# Designing a minibinder for a Planktothrix DUF29 protein

The target is a DUF29 domain-containing protein from Planktothrix. Its site is a mostly helical surface of hydrophobic and charged side chains, bordered by a loop near the C terminus.

Target sequence: MEKLSQYQSLYEKDYYLWLQKTSEILDTRQLNQLDIDNLKAEIKNLKFNVKENLKTRLKTLIGNLLKLKYWTSEKEYNARGWLNNVIEQRLKIELSLEDSPSLRTLLDEIFLDCYDQARTDTLKTHQLPRDLFPLKTPFSLEDILNSDYLP

Starting binder, 73 residues in three helices: MRRKRRRRRIRLEALAFLREIRYGNYSNEELREEIEEFFEYFLSSFDDDGMDPDDKAFIFRIFRYFLKLLKYQ

Here is the predicted structure of the unmutated complex.
């Protein structure tokens, strides 16, 4: 009772030690000693982080494509950096899809929201006019993910 | 059956290269030389029996992608 409660509190107090004890329990197959509630929370956090990382990569990719397409006054000075980031995000998304093909469906589901957020965030970050980027996406998701596509 | 691992390694190397040139402050001529060295590095890592066609096509796609960086300063 006290040892189990003390172990479970480590999830918040000493995460690395909680991992060690959980790993020891799994190695010895003492499954009745597992901290099921915090394992469930940990899996939920891992799922959330995977989805949020993909969302961030798609938003960043869209933001740089918007700058390449519409911020022509700055293009001469910064387009290489924007293109470098486009390539980076496409490669990272490809790695994610290779690891987890089911994430392709998530990309379809979040695309329009990611466009709206990328548009808003990019305009705000660079203090650009609200009408510089269209309200509705000029991109298909297919083009965004296509290595041959540049606006 | 190790094609997935090889293409994964190529992507990770390409990401490291992108990070390097972002911080390296390269002129177009210097960048072209770095891209060519990167491409030669991958081509030289295969035996005379060569890489399979899918790996070759993938590496050429990365190379063409990097060449687009030379369009801008």
């Amino acid at each position: 009772m006290e040892k189990l409660s003390q172990y479970q509190s480590l999830y918040e107090k000493d995460y690395y030690l909680w991992l060690q004890k959980t790993s020891e329990i799994l190695d010895t197959r003492q499954l009745n000693q597992l901290d099921i509630d915090n394992l469930k929370a940990e899996i939920k956090n891992l799922k959330f982080n995977v989805k949020e990382n993909l969302k961030t990569r798609l938003k960043t990719l869209i933001g740089n494509l918007l700058k390449l397409k519409y911020w022509t006054s700055e293009k001469e000075y910064n387009a290489r950096g924007w293109l470098n980031n486009v390539i980076e995000q496409r490669l990272k998304i490809e790695l994610s899809l290779e690891d987890s093909p089911s994430l392709r469906t998530l990309l379809d589901e979040i695309f329009l929201d990611c466009y709206d957020q990328a548009r808003t965030d990019t305009l705000k970050t660079h203090q650009l006019p609200r009408d510089l980027f269209p309200l509705k996406t000029p991109f298909s998701l297919e083009d965004i993910l296509n290595s041959d596509y540049l606006p | 059956m190790r094609r997935k691992r090889r293409r994964r390694r190529i992507r990770l190397e390409a990401l490291a290269f992108l990070r390097e040139i972002r911080y390296g402050n390269y002129s177009n001529e210097e960048l072209r030389e770095e891209i060519e060295e990167f491409f030669e590095y991958f081509l030289s890592s295969f035996d005379d029996d060569g890489m399979d066609p899918d790996d070759k096509a993938f590496i050429f796609r990365i190379f063409r992608y990097f060449l687009k960086l030379l369009k801008y300063q």

All structures and outcomes here are computed, and none is confirmed by experiment. Every substitution is made in the binder, and each design is compared with its parent, the best design so far.

## The first helix and its neighbors

The first design changes K to Y at position 4, where lysine lies against target E98 and hydrogen-bonds to its backbone. Predicted binding is essentially unchanged, so the starting binder remains the parent. Tyrosine keeps the packing without the hydrogen bond, suggesting that this bond contributes little.

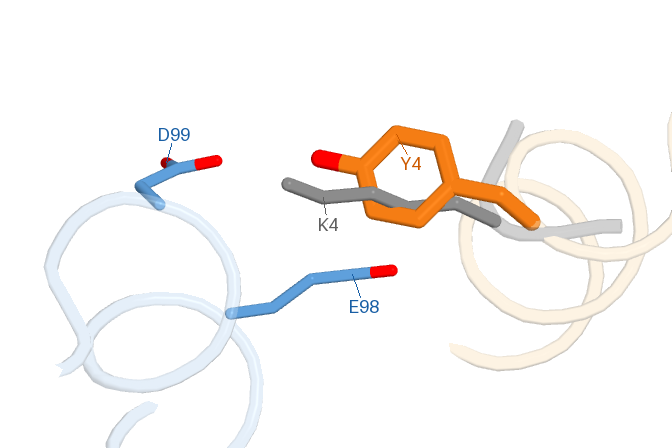
K to Y at position 4 near target E98 and D99, with the old side chain gray, the new one orange and target residues blue. Throughout, dashed lines are the polar contacts of just the one model drawn; the text follows the consensus of the predictions, so the two can differ.

The next design combines L to D at position 18 with Y to F at position 65. L18 rests on target N84, I87 and E88, while Y65 contacts target I87, R90 and S147. The pair is predicted to diminish binding greatly, and the model finds no reliable arrangement of the complex. A negative charge beside target I87 and E88 is plausibly costly, but the two effects cannot be separated.

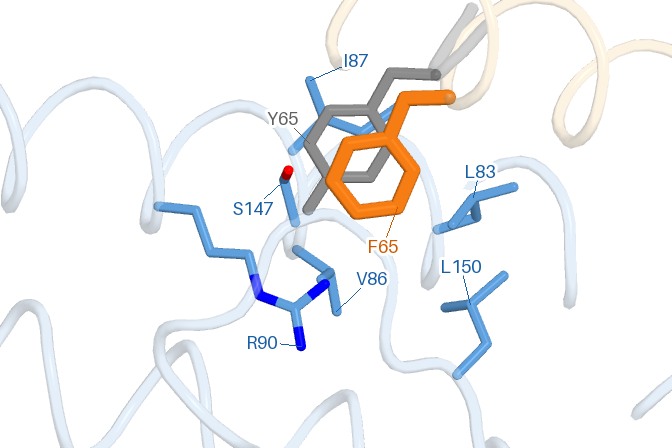
Y to F at position 65, with target I87, R90 and S147.

L to Y at position 18 is then paired with R to H at position 22, where arginine hydrogen-bonds to target N84 and forms a salt bridge with E88. This design is far less likely to bind, by the model, and its placement is uncertain. Crowding by tyrosine or loss of the positive charge could be responsible.

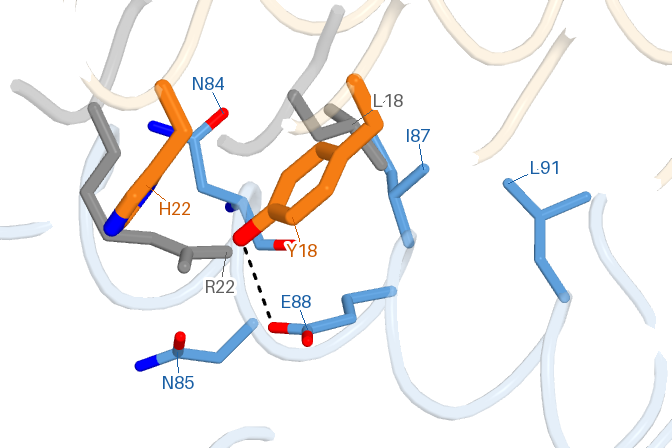
L to Y at position 18 and R to H at position 22, with target N84, I87 and E88.

Another design makes R to M at position 11 and R to L at position 61. Both arginines form salt bridges with target E94; R11 also pairs with E98 and covers L91 and L95, and R61 touches S147. Predicted binding holds steady. Methionine preserves the hydrophobic packing, while leucine only grazes target S147, so these salt bridges appear dispensable.

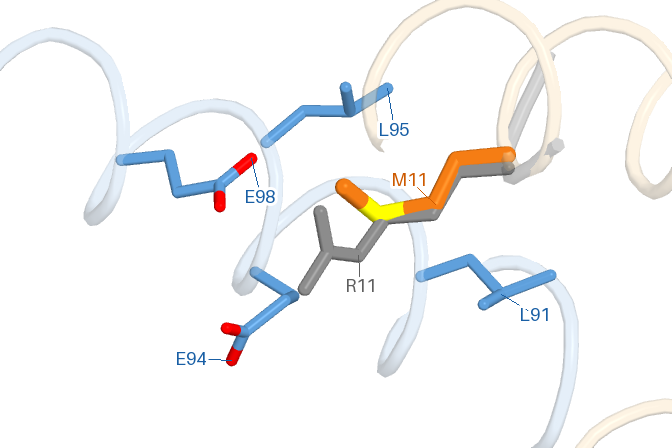
R to M at position 11, with target L91, E94, L95 and E98.

## The third helix and the rim of the site

K to M at position 68 replaces a lysine lying against target L150. The design is about as likely to bind as its parent, by the model. Methionine makes the same contact, which probably depends on a hydrocarbon chain more than a charge.

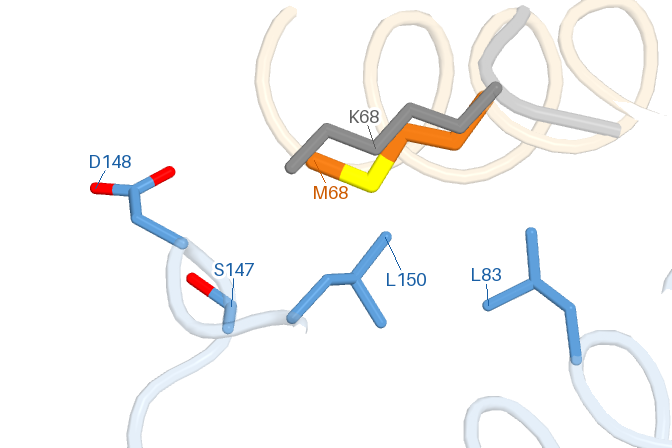
K to M at position 68, with target L150 and D148.

R to A at position 61 shortens the side chain that reaches target E94 and S147. The prediction hardly moves. Alanine makes no lasting contact, which supports a minor role for this arginine.

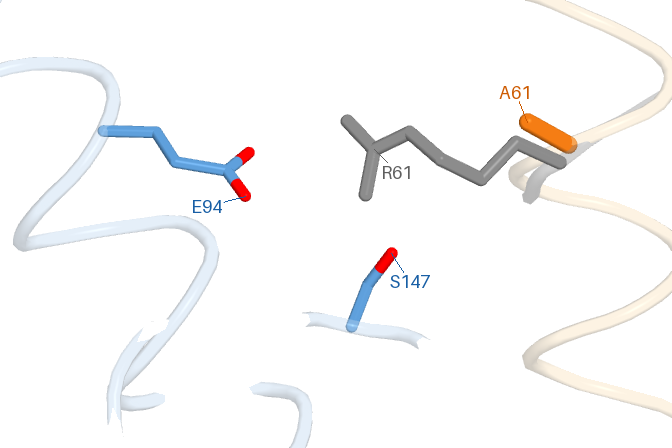
R to A at position 61, with target E94 and S147.

In the second helix, N to E at position 28 replaces a hydrogen-bond partner of target R80. No appreciable change in binding is predicted. Despite its complementary charge, glutamate only brushes the arginine.

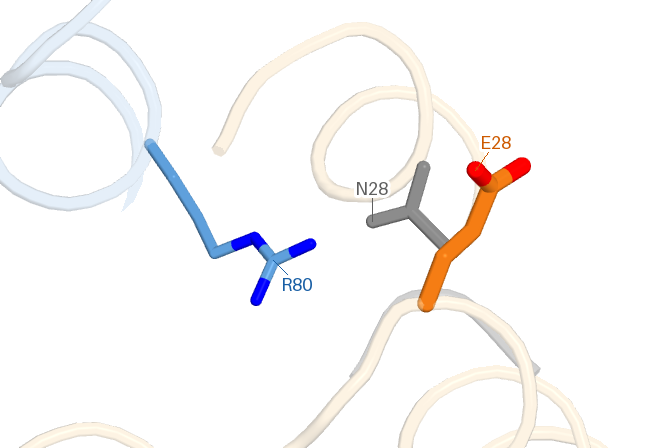
N to E at position 28, with target R80.

A to F at position 14 comes with Q to W at position 73. A14 lightly touches target L91, and Q73 skims target E76 and R80. By the model, the design is much less likely to bind. Phenylalanine adds no real packing, tryptophan has no stable partner, and binder L69 loses its backbone hydrogen bond to target R80. The added bulk may shift the binder, though neither ring can be singled out.

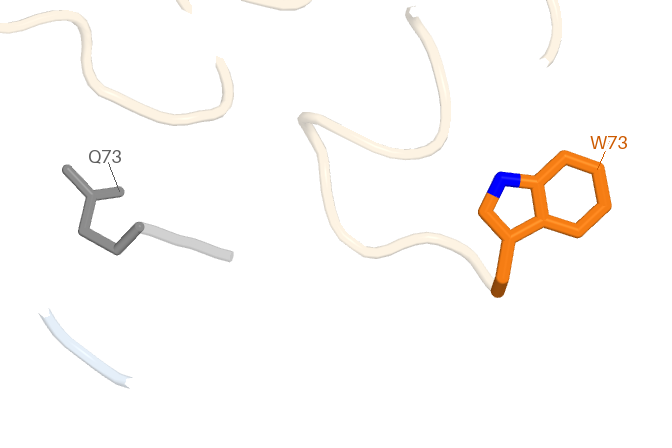
Q to W at position 73, with the old binder laid onto the new pose and no target residue close enough to draw.

## Around target I87 and R80

Y to N at position 65 replaces the ring that packs against target I87, R90 and S147 and hydrogen-bonds to R90. The substitution is predicted to boost binding, and this design becomes the parent. Asparagine still touches target I87 and S147 but gives up R90. A compact polar group may fit more comfortably beside the loop, although no new contact explains the gain.

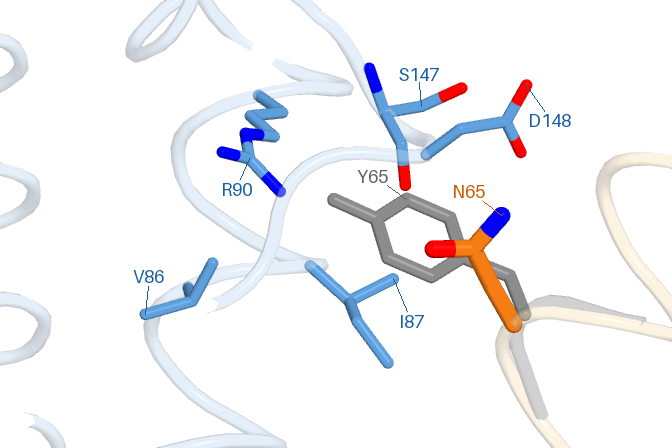
Y to N at position 65, with target I87, R90, S147 and D148.

Q to W at position 73 now appears alone, replacing the glutamine that skims target E76 and R80. It is predicted to diminish binding. Tryptophan touches the same residues just as lightly, while binder N65 gains a hydrogen bond to the backbone of target S147 and binder F66 packs against target I87. These contacts do not account for the decline.

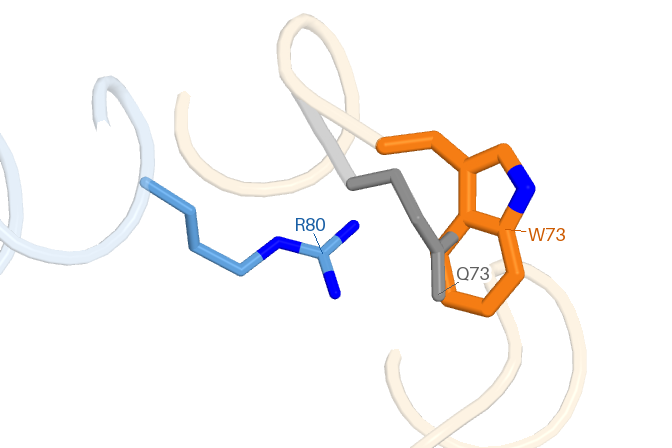
Q to W at position 73, with target R80.

R to K at position 8 alters a residue that lies on target L95 and forms a salt bridge with D99. Modelled binding stays level. Lysine retains only the packing, so the bridge seems to matter little.

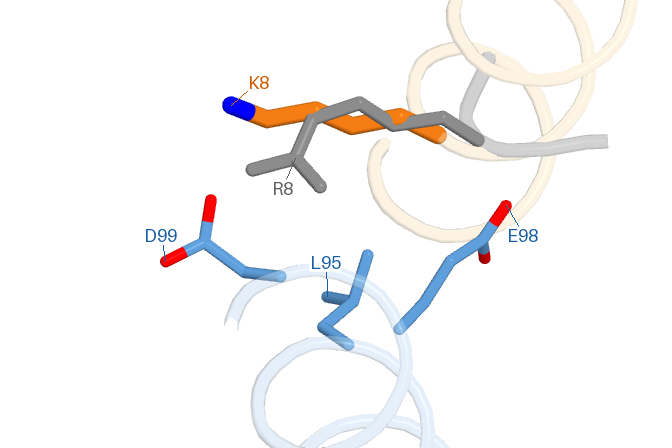
R to K at position 8, with target L95 and D99.

The next design joins N to T at position 65 with Y to L at position 72. N65 touches target I87 and S147, and Y72 spreads across target K75, A79, R80 and L83. The result is less likely to bind, by the model. Threonine loses target S147 and leucine loses target K75; either loss could contribute.

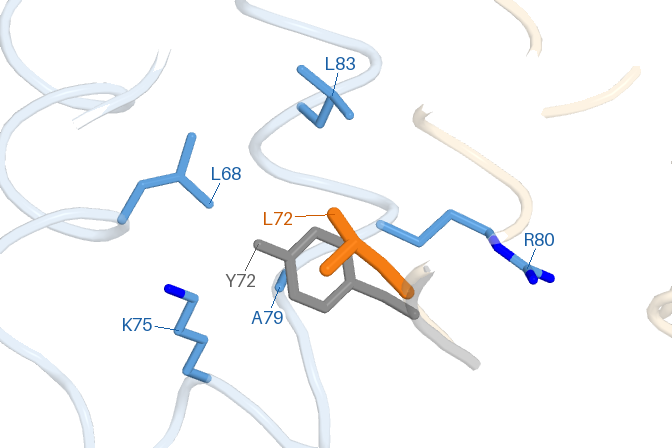
Y to L at position 72, with target K75, A79, R80 and L83.

R to Y at position 22 accompanies L to E at position 31. R22 engages target N84 and E88, and L31 leans on target R80. Together they are predicted to diminish binding severely, leaving no dependable model of the complex. One removes a charge partner and the other a hydrophobic side chain, and their shares are unknown.

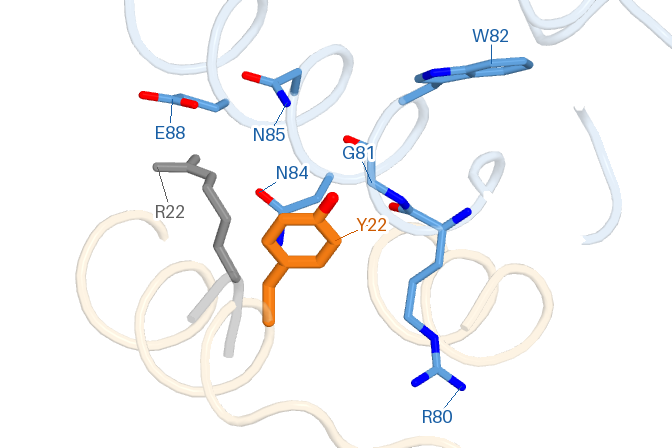
R to Y at position 22, with the variant laid onto the earlier design's pose beside target N84 and E88.

F to I at position 66 is combined with K to M at position 68. In the parent, F66 only grazes target I87, and K68 rests on target L150. This design is more likely to bind, by the model, and becomes the parent, keeping N65. The substituted residues make much the same contacts, but binder N65 leaves target I87 and hydrogen-bonds to target S147 and D148. The pair may help the helix settle against the loop. M68 alone was neutral in an earlier parent, but I66 is never tested alone, so the credit stays with the pair.

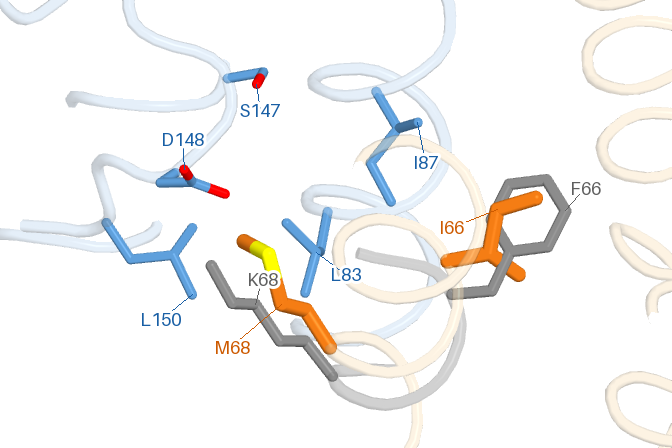
F to I at position 66 and K to M at position 68, with target I87, S147, D148 and L150.

## Along the first helix

E to M at position 13 changes a residue with no regular target partner. Predicted binding is unaffected, and methionine likewise stays clear of the interface.

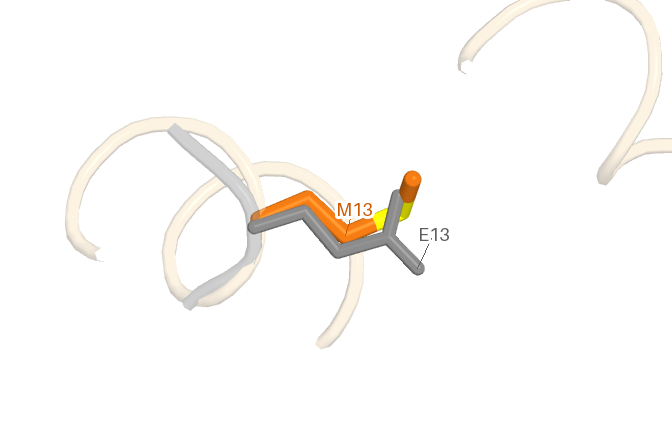
E to M at position 13, with no target residue close enough to draw.

R to Q at position 19 also replaces a residue without a stable contact. The model rates binding about the same. Glutamine brushes target E88 and K92, apparently too lightly to matter.

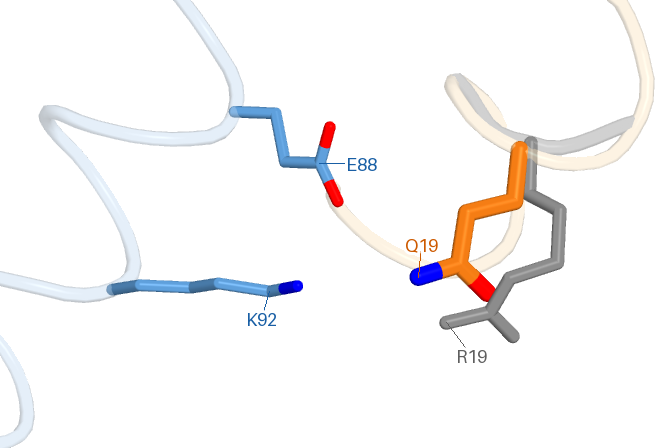
R to Q at position 19, with target E88 and K92.

R to K at position 22 replaces the arginine bonded to target N84 and E88. The design is about equally likely to bind, by the model. Lysine keeps the salt bridge to target E88, packs against N84 and hydrogen-bonds to N85, so either positive side chain seems to serve.

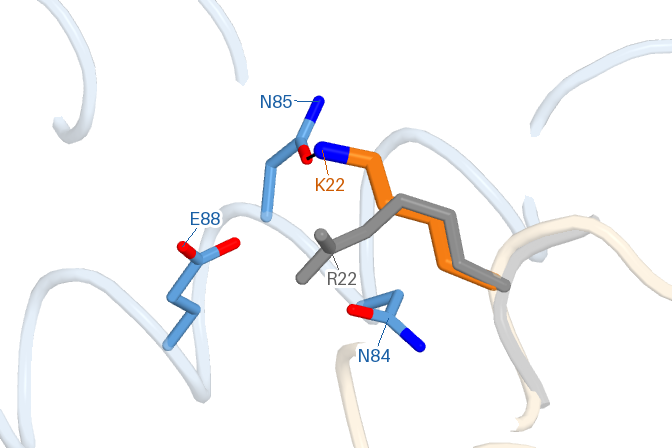
R to K at position 22, with target N84, N85 and E88.

L to F at position 18 enlarges the residue seated on target N84, I87 and E88. This substitution is predicted to diminish binding sharply. The ring additionally reaches target L91, but binder R22 loses its hydrogen bond to target N84, and binder L69 loses contact with target I87. The position probably needs leucine's size as well as its hydrophobicity, consistent with the earlier designs containing tyrosine or aspartate here.

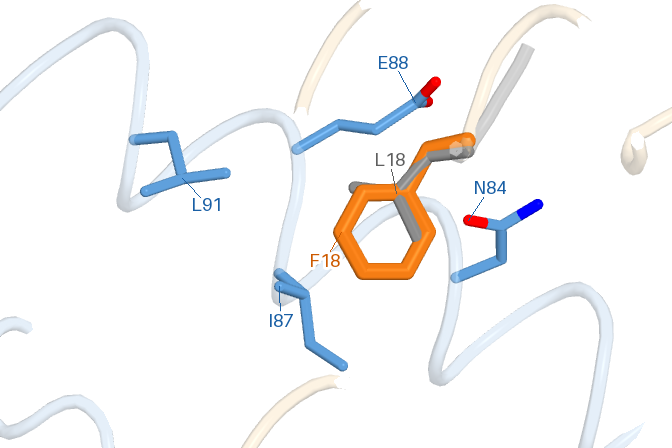
L to F at position 18, with target N84, I87, E88 and L91.

R to K at position 8 returns alongside L to I at position 15. R8 contacts target L95 and D99, and L15 covers target E88, L91 and K92. Predicted binding changes little, and the parent is retained. Lysine again drops the salt bridge, while isoleucine preserves leucine's contacts, as expected for similar hydrophobic side chains.

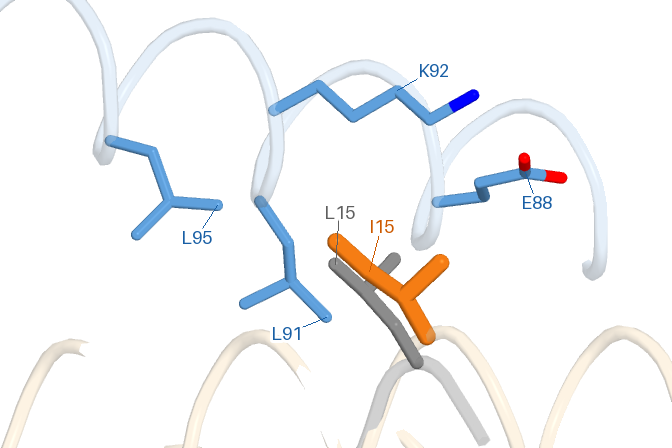
L to I at position 15, with target E88, L91 and K92.

## What the target asks of a binder

The best design carries N65, I66 and M68. By the model, it is far more likely to bind than the starting binder, and its interface is predicted with confidence.

Final sequence: MRRKRRRRRIRLEALAFLREIRYGNYSNEELREEIEEFFEYFLSSFDDDGMDPDDKAFIFRIFRNILMLLKYQ

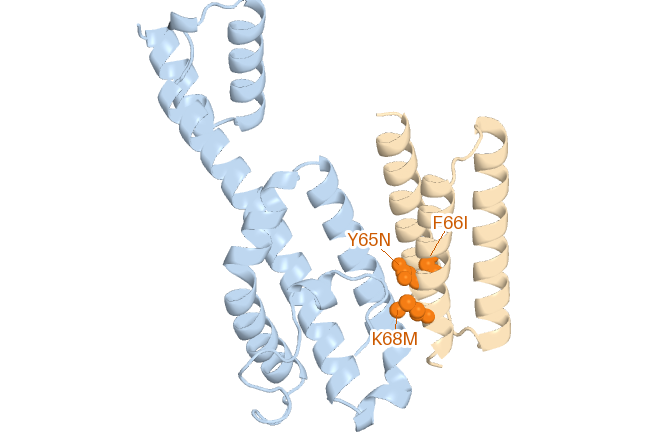
The final complex, with the target pale blue, the binder pale orange and side chains that differ from the start as orange spheres.

The predictions favor an aliphatic center, with binder L18 and L69 against target I87, and leucine or isoleucine at position 15 against target L91. Arginine or lysine at position 22 complements target E88. At the target loop, they favor small, polar N65 beside S147 and D148, supported by I66 and M68 together. Binder L31 and Y72 cover the region around target R80 and are reasonable to keep, though neither is tested alone.

Binder positions 4, 8, 11, 28 and 61 tolerate losing their polar contacts. The predictions argue against an aromatic ring at position 18 and tryptophan at position 73. Aspartate at 18, phenylalanine at 14, glutamate at 31, and histidine or tyrosine at 22 also warrant caution, although each appears only alongside another substitution.